The target is fructose-2,6-bisphosphatase from Rhodobacterales.

Target sequence: MLLTPPDLYVVRHGETEWNRIGRWQGPLDSALTPRGEAQARAMGRLLAEMGVTPATHRFDVSPQGRARRTAELILNGAGEARVDDRLREIGVGAWAGRNREEIRVEAGLGPDAHFLALYEAAPGGEPFEALLARVTEYLKGLDRPTVAITHGVTSRFLRTAALGLGLDRVAEVPGGQGVIHHVAGGAHRTLDAGEPGDAA

Starting nanobody, numbered sequentially like the target: QVQLQESGGGLVQPGGSLRLSCAASGFTFAGYATRWYRQAPGEEREFVAFILSFFQATNYADSVKGRFTISRDNGKNTLYLQMNSLKPEDTAVYFCVAHVSGDGDSWGQGTQVTVSS

The two are predicted to dock like this:
């Protein structure tokens, strides 16, 4: 039995100060950088140009501040996003606030290990099965076209579930920041909103 | 309900070997990263080893590298710690640990390992 959710756009919050310096956030938060704010505005412009607005889509957002700020910039006064806790970032346990390269070395993972391996290794971190379960429950509740504003790991899991794929294929789903992912009818595409500062 | 039960501890001479087992109920090890920790009297709990499910990496504390091996048998739903070349410093209660729910880690009750002549 496969999920067949309605038309779904998924975006990751714009770049944060901790993204820029390689510090893990999880439930902790840091401000968007000027680049992160520009990314959010560019994504908002692209969605509006495509006719994706609060009149046509429900906007849902993670409770975490970086995602909510991104949603504010995307919507630009056109409406408000609904907070949904199931869109929060993967829990990272003891590694919240720590430098990524320091924890990678401590975990004994080589520089070419898949980045999700480090999330799996987090002491007290949220299990992949738990993350998949909560995004699957979120998808089962969707009853209209939706824009979900979330985080890097949660976005991958959400899109994996929306495509009807199992966890064994989560690595096939693309990442990115400042891009918009679209899942409809079992198909996935990534839309580039452009470089920060390039749009007039 | 998630439950973890360690076994295989005991008294062993320096240089000896033991294999610890951790049986799980309420979840399968195949889906989750799992770990061994230990605690000596009067000390904080100390990381010993982990094994990842999806990416199958293992790692060990420096103090046990080359002597201990973590493994699991998915058919028996059991996590193992093979401990070789045991030293008095390895004396501790050993715990297996998994994080299956959103409320925090699930810990076993522990099994005592004593390395003494």

All structures and binding outcomes here are computed predictions, not measurements.

## Mutant 1: F54I

In the nanobody's CDR2, F54 rests against target residues E120, F128 and L167, and its backbone hydrogen-bonds to E120. With F54I, predicted binding is stronger, and this mutant becomes the incumbent, the best design so far.

I54 keeps the same partners, while its neighbour F55 now reaches the target's A171. A smaller, branched hydrophobe may let the loop settle more closely onto this nonpolar patch.

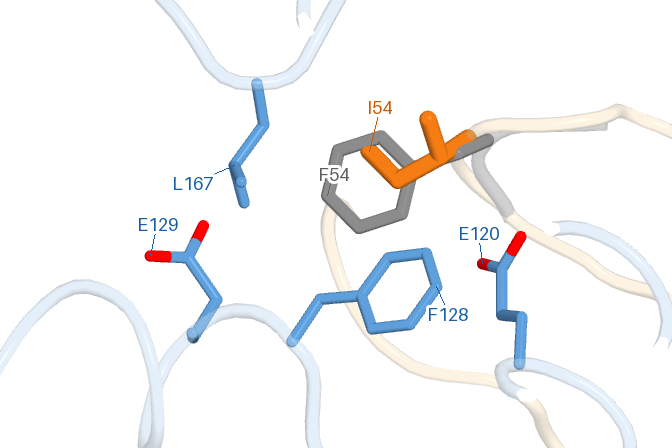
F54I beside target E120, F128, E129 and L167, with the old side chain gray, the new one orange and target residues blue. Dashes in these pictures mark polar contacts in a single prediction; only those that persist from model to model count as bonds in the text.

## Mutant 2: R35M + S101F

R35 in CDR1 hydrogen-bonds to the backbone of target A121, and S101 in CDR3 only grazes target P127. The modelled interface deteriorates sharply, so the incumbent stays.

No reliable binding mode emerges. Methionine cannot replace arginine's hydrogen bond, and phenylalanine adds considerable bulk, but either mutation could be responsible.

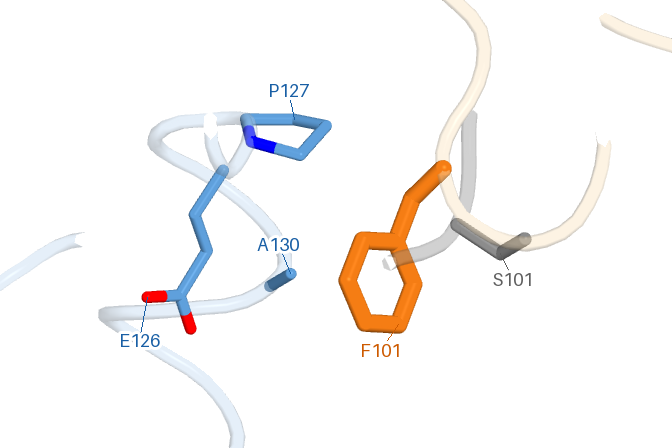
S101F near target E126, P127 and A130.

## Mutant 3: S53A + S101R + G102D

S53 in CDR2 hydrogen-bonds through its backbone to target E120. In CDR3, S101 brushes target P127 and G102 has no lasting contact. Together the mutations improve the modelled interface, and all three are carried forward.

A53 retains the backbone bond, which needs no serine hydroxyl, and R101 finds no stable partner. D102 forms a salt bridge with target R88, though it also lies near the like-charged E126. The bridge could explain the gain, but its contribution is not isolated.

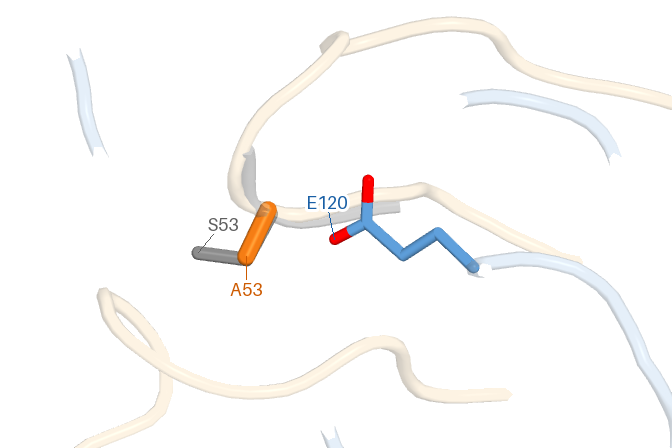
S53A beside target E120.

## Mutant 4: H99V + V100D

H99 in CDR3 lies against target G124 and P127 and hydrogen-bonds to the backbone of G125, while V100 just skims P127. Predicted binding is much weaker, and neither mutation is kept.

The complex cannot be modelled with confidence. Valine has no side-chain donor for the target's backbone, and aspartate brings negative charge toward an acidic region. Both are plausible costs.

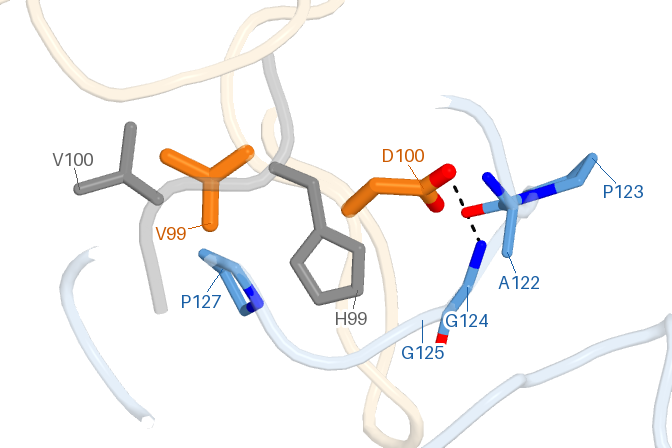
H99V + V100D along target A122, P123, G124, G125 and P127.

## Mutant 5: R35Y

This mutation acts alone on R35, the nanobody's link to the backbone of target A121. The result is a large deterioration of the modelled interface, and arginine is retained.

Y35 makes only glancing contact with target A121 and A122, and the hydrogen bond is gone. Arginine's long, flexible side chain probably delivers a donor to a backbone carbonyl that a rigid tyrosine cannot suitably approach.

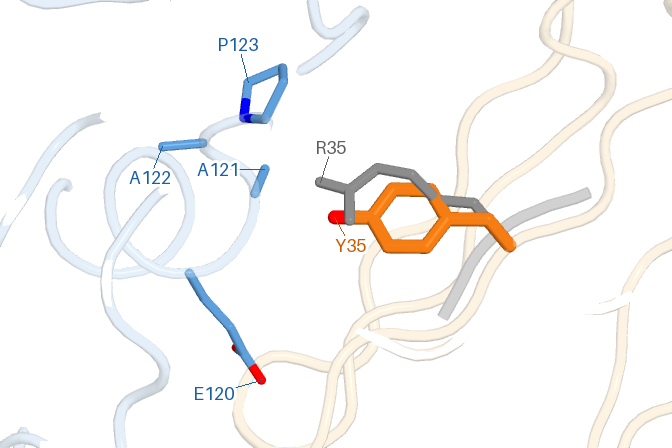
R35Y near target E120, A121, A122 and P123.

## Mutant 6: A33K + I54K

A33 in CDR1 lightly touches target E120. I54 sits against E120, F128 and L167, with its backbone bonded to E120. With both lysines in place, predicted binding is far weaker, and the incumbent stands.

There is no dependable placement to inspect. A nearby glutamate might seem to invite lysine, but K54 would bring charge into a largely hydrophobic patch, and K33 may need more room than alanine leaves.

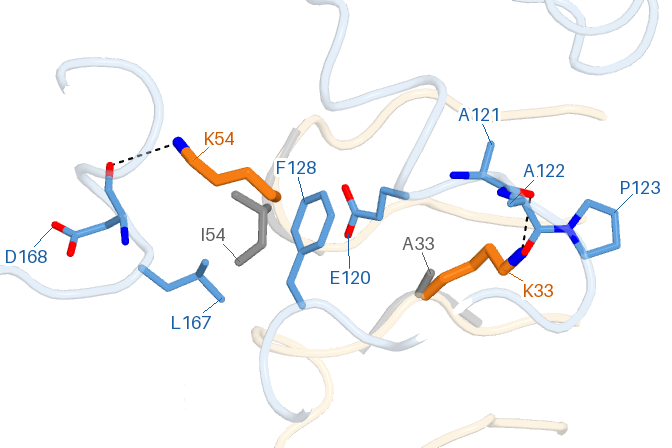
A33K + I54K near target E120, A121, F128, L167 and D168.

## Mutant 7: N59D + V100Y

N59 in CDR2 leans on target A107 and hydrogen-bonds to its backbone, whereas V100 has only marginal contact with target P127. The modelled interface deteriorates severely, and the pair is dropped.

The prediction settles on no clear arrangement. Aspartate lacks asparagine's amide donor and may be repelled by target E106, while tyrosine may crowd CDR3. Their effects cannot be separated.

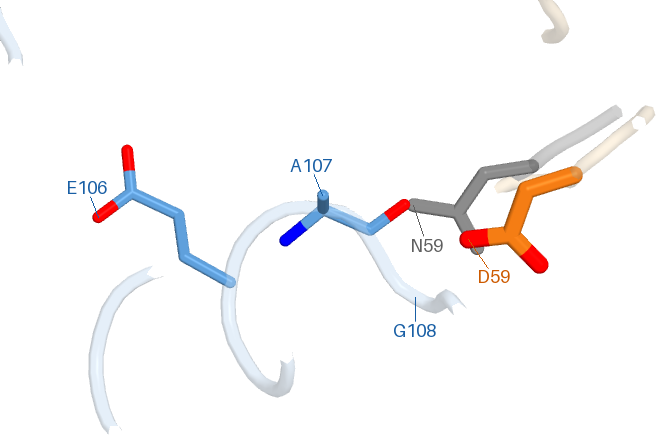
N59D beside target E106, A107 and G108.

## Mutant 8: A53H + F55W + H99E

A53 and F55 both bond to target E120 through their backbones, and F55 nestles among target H114, L116, A117, F128, V170 and A171. H99 engages target G124, G125 and P127. This combination makes predicted binding much weaker and is set aside.

No trustworthy complex results. Histidine and tryptophan may overfill the space around CDR2, and glutamate at 99 would be a poor partner for backbone carbonyls. Any of these could contribute.

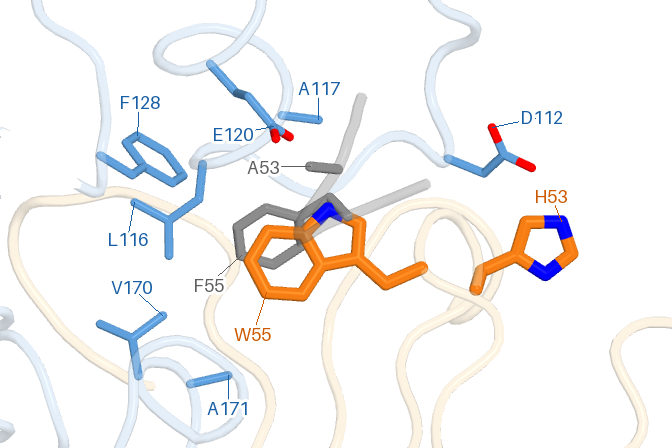
A53H + F55W among target L116, A117, E120, F128, V170 and A171.

## Mutant 9: F55E

Here only F55 changes, giving up the ring that lies among target H114, L116, A117, F128, V170 and A171. The modelled interface deteriorates drastically, so phenylalanine remains.

The nanobody no longer has a convincing position on the target. Glutamate probably both forfeits the hydrophobic packing and places a negative charge near target E120. As a single mutation, this is direct evidence that the side chain at 55 matters.

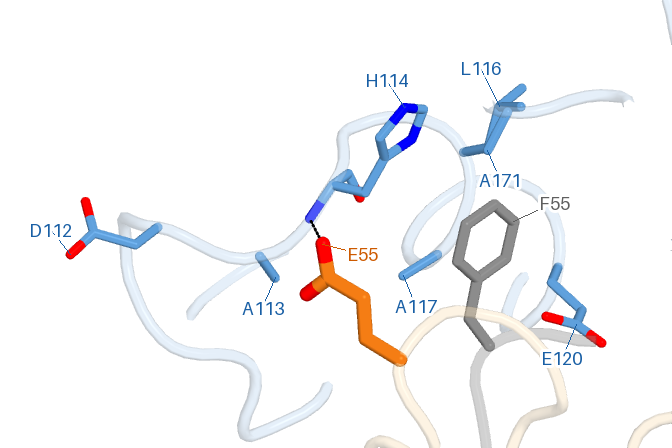
F55E near target H114, L116, A117, E120 and A171.

## Mutant 10: F50I + H99S

F50 in CDR2 rests on target A121, and H99 contacts target G124 and P127 while bonding to the backbone of G125. Predicted binding is essentially unchanged, and the incumbent keeps its place.

I50 still meets A121, but S99 only brushes G125 and P127. Elsewhere, R35 gains a hydrogen bond to the backbone of target A122, N59 meets target G108, and D102 touches target E126. These adjustments may offset the loss. Evidently histidine's hydrogen bond is dispensable in this setting, so its removal need not explain mutants 4 and 8.

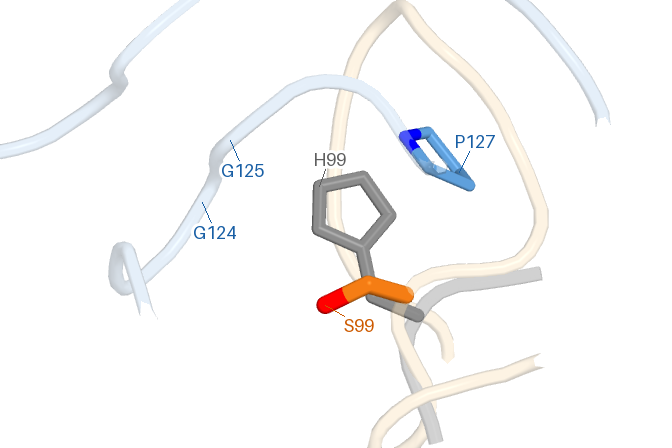
H99S beside target G124, G125 and P127.

## Mutant 11: V100A

V100 in CDR3 makes only fleeting contact with target P127. Trimming it to alanine makes predicted binding weaker, and valine stays.

A100 has no consistent contact with the target, but so small a loss hardly explains the result. Valine may help shape CDR3, which would also fit the outcomes of the mutants carrying V100D and V100Y.

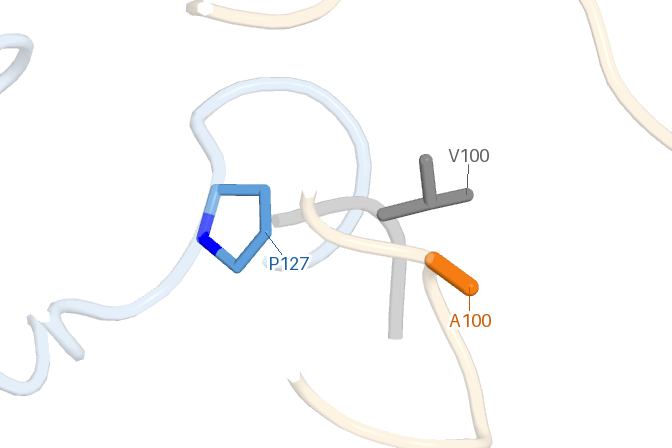
V100A near target P127.

## Mutant 12: G31N + H99K

G31 in CDR1 scarcely reaches target E129. H99 lies on target G124 and P127 and bonds to the backbone of G125. The modelled interface improves greatly, and this mutant takes over as the incumbent.

N31 hydrogen-bonds to E129 and packs against target L167. K99 still rests on G124 and P127, and now bonds to the backbones of both G124 and G125. D102 also comes into contact with target E126. Asparagine supplies a donor where glycine has no side chain, and lysine's flexible, positive tip likely suits the carbonyls of this acidic loop. How the gain divides between them is unknown.

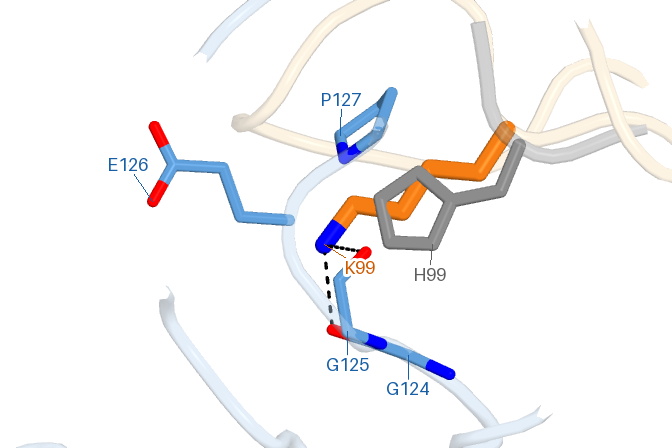
H99K along target G124, G125, E126 and P127.

## Mutant 13: F50Y + F55Q

F50 contacts target A107 and A121, while F55 occupies the site lined by target H114, L116, A117, F128, V170 and A171. Far weaker predicted binding follows, leaving the incumbent in place.

No credible bound structure is found. Glutamine is neutral, so together with F55E this suggests that position 55 needs nonpolar packing as well as an absence of charge. The added hydroxyl at 50 could also be at fault.

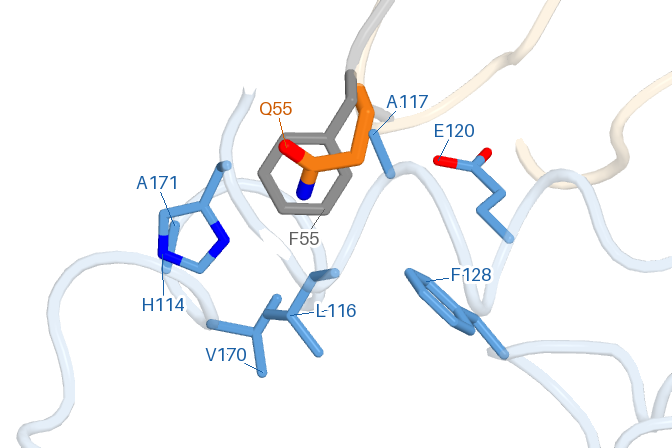
F55Q among target H114, L116, A117, E120, F128, V170 and A171.

## Mutant 14: F50M + I54T

F50 spans target A107 and A121. I54 packs against target E120, F128 and L167 and bonds to E120 through its backbone. The modelled interface deteriorates, and both mutations are discarded.

M50 touches only A121. T54 keeps the backbone bond but packs only on F128, and F55 loses target V170. Threonine is probably too small and polar to cover the patch as isoleucine does, although methionine may share the cost.

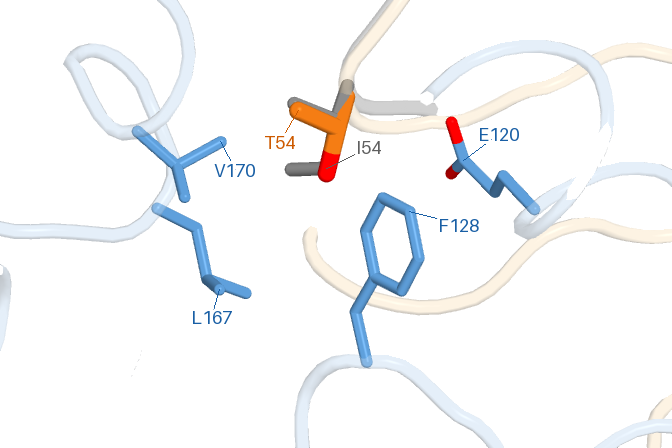
I54T beside target E120, F128, L167 and V170.

## Mutant 15: F50M + I54T + R101A

The same CDR2 mutations again replace F50, which meets target A107 and A121, and I54, which meets E120, F128 and L167. The added mutation removes R101, which has no persistent partner. Predicted binding is weaker than the incumbent's, and nothing is carried forward.

M50, T54 and F55 lose the same contacts as in mutant 14, and A101 makes no steady contact either. The shared CDR2 changes therefore seem the likelier cause.

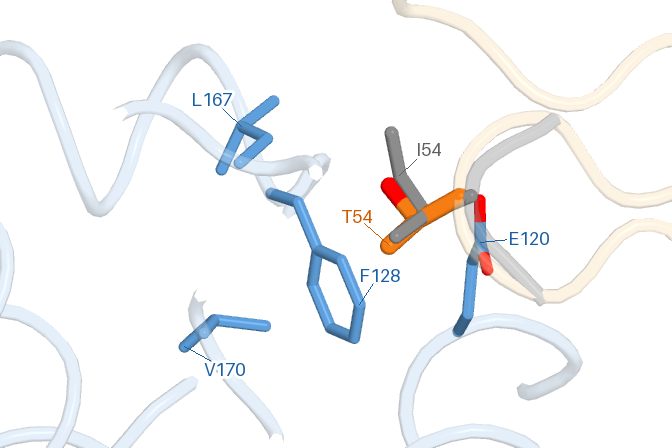
I54T in the triple mutant, near target E120, F128, L167 and V170.

## The resulting design

The best design overall is mutant 12, carrying G31N + S53A + F54I + H99K + S101R + G102D. Its modelled interface is confident, and its predicted binding is much stronger than that of the starting nanobody.

Final sequence: QVQLQESGGGLVQPGGSLRLSCAASGFTFANYATRWYRQAPGEEREFVAFILAIFQATNYADSVKGRFTISRDNGKNTLYLQMNSLKPEDTAVYFCVAKVRDDGDSWGQGTQVTVSS

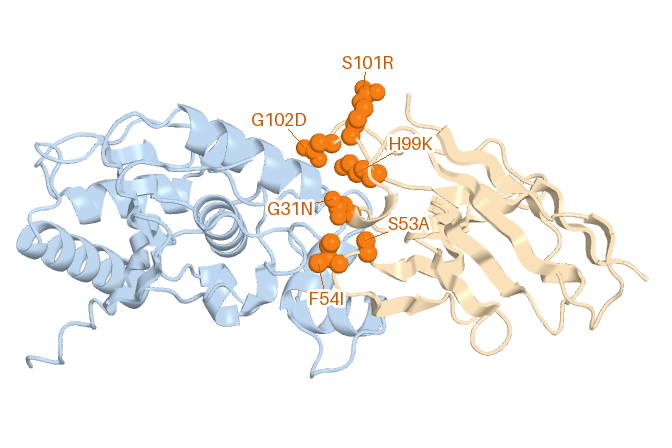
The final complex, with the target pale blue, the nanobody pale orange and side chains that differ from the start as orange spheres.

## What this target wants

The predictions favor a hydrophobic CDR2. The nanobody's F55 fills the site around target L116, A117, F128, V170 and A171, and isoleucine suits position 54 better than phenylalanine. F50 and L52 cover target A121 and nearby residues, while the backbone of positions 53 to 55 hydrogen-bonds to target E120.

Around this core, the models favor hydrogen-bond donors: R35 to the backbone of target A121, N59 to that of E106 and A107, K99 to that of G124 and G125, and N31 to E129. The last two are supported only as a pair. Y32 adds packing on target P127 and E129. D102's role is less certain, since its salt bridge to target R88 is absent from the final model and it remains close to E126.

The clearest changes to avoid are glutamate at 55, tyrosine at 35 and alanine at 100, each of which weakens predicted binding alone. Combined mutations also argue, less firmly, against polar residues at 54 or 55, extra bulk at 33, 53 or 55, and acidic residues at 59, 99 or 100.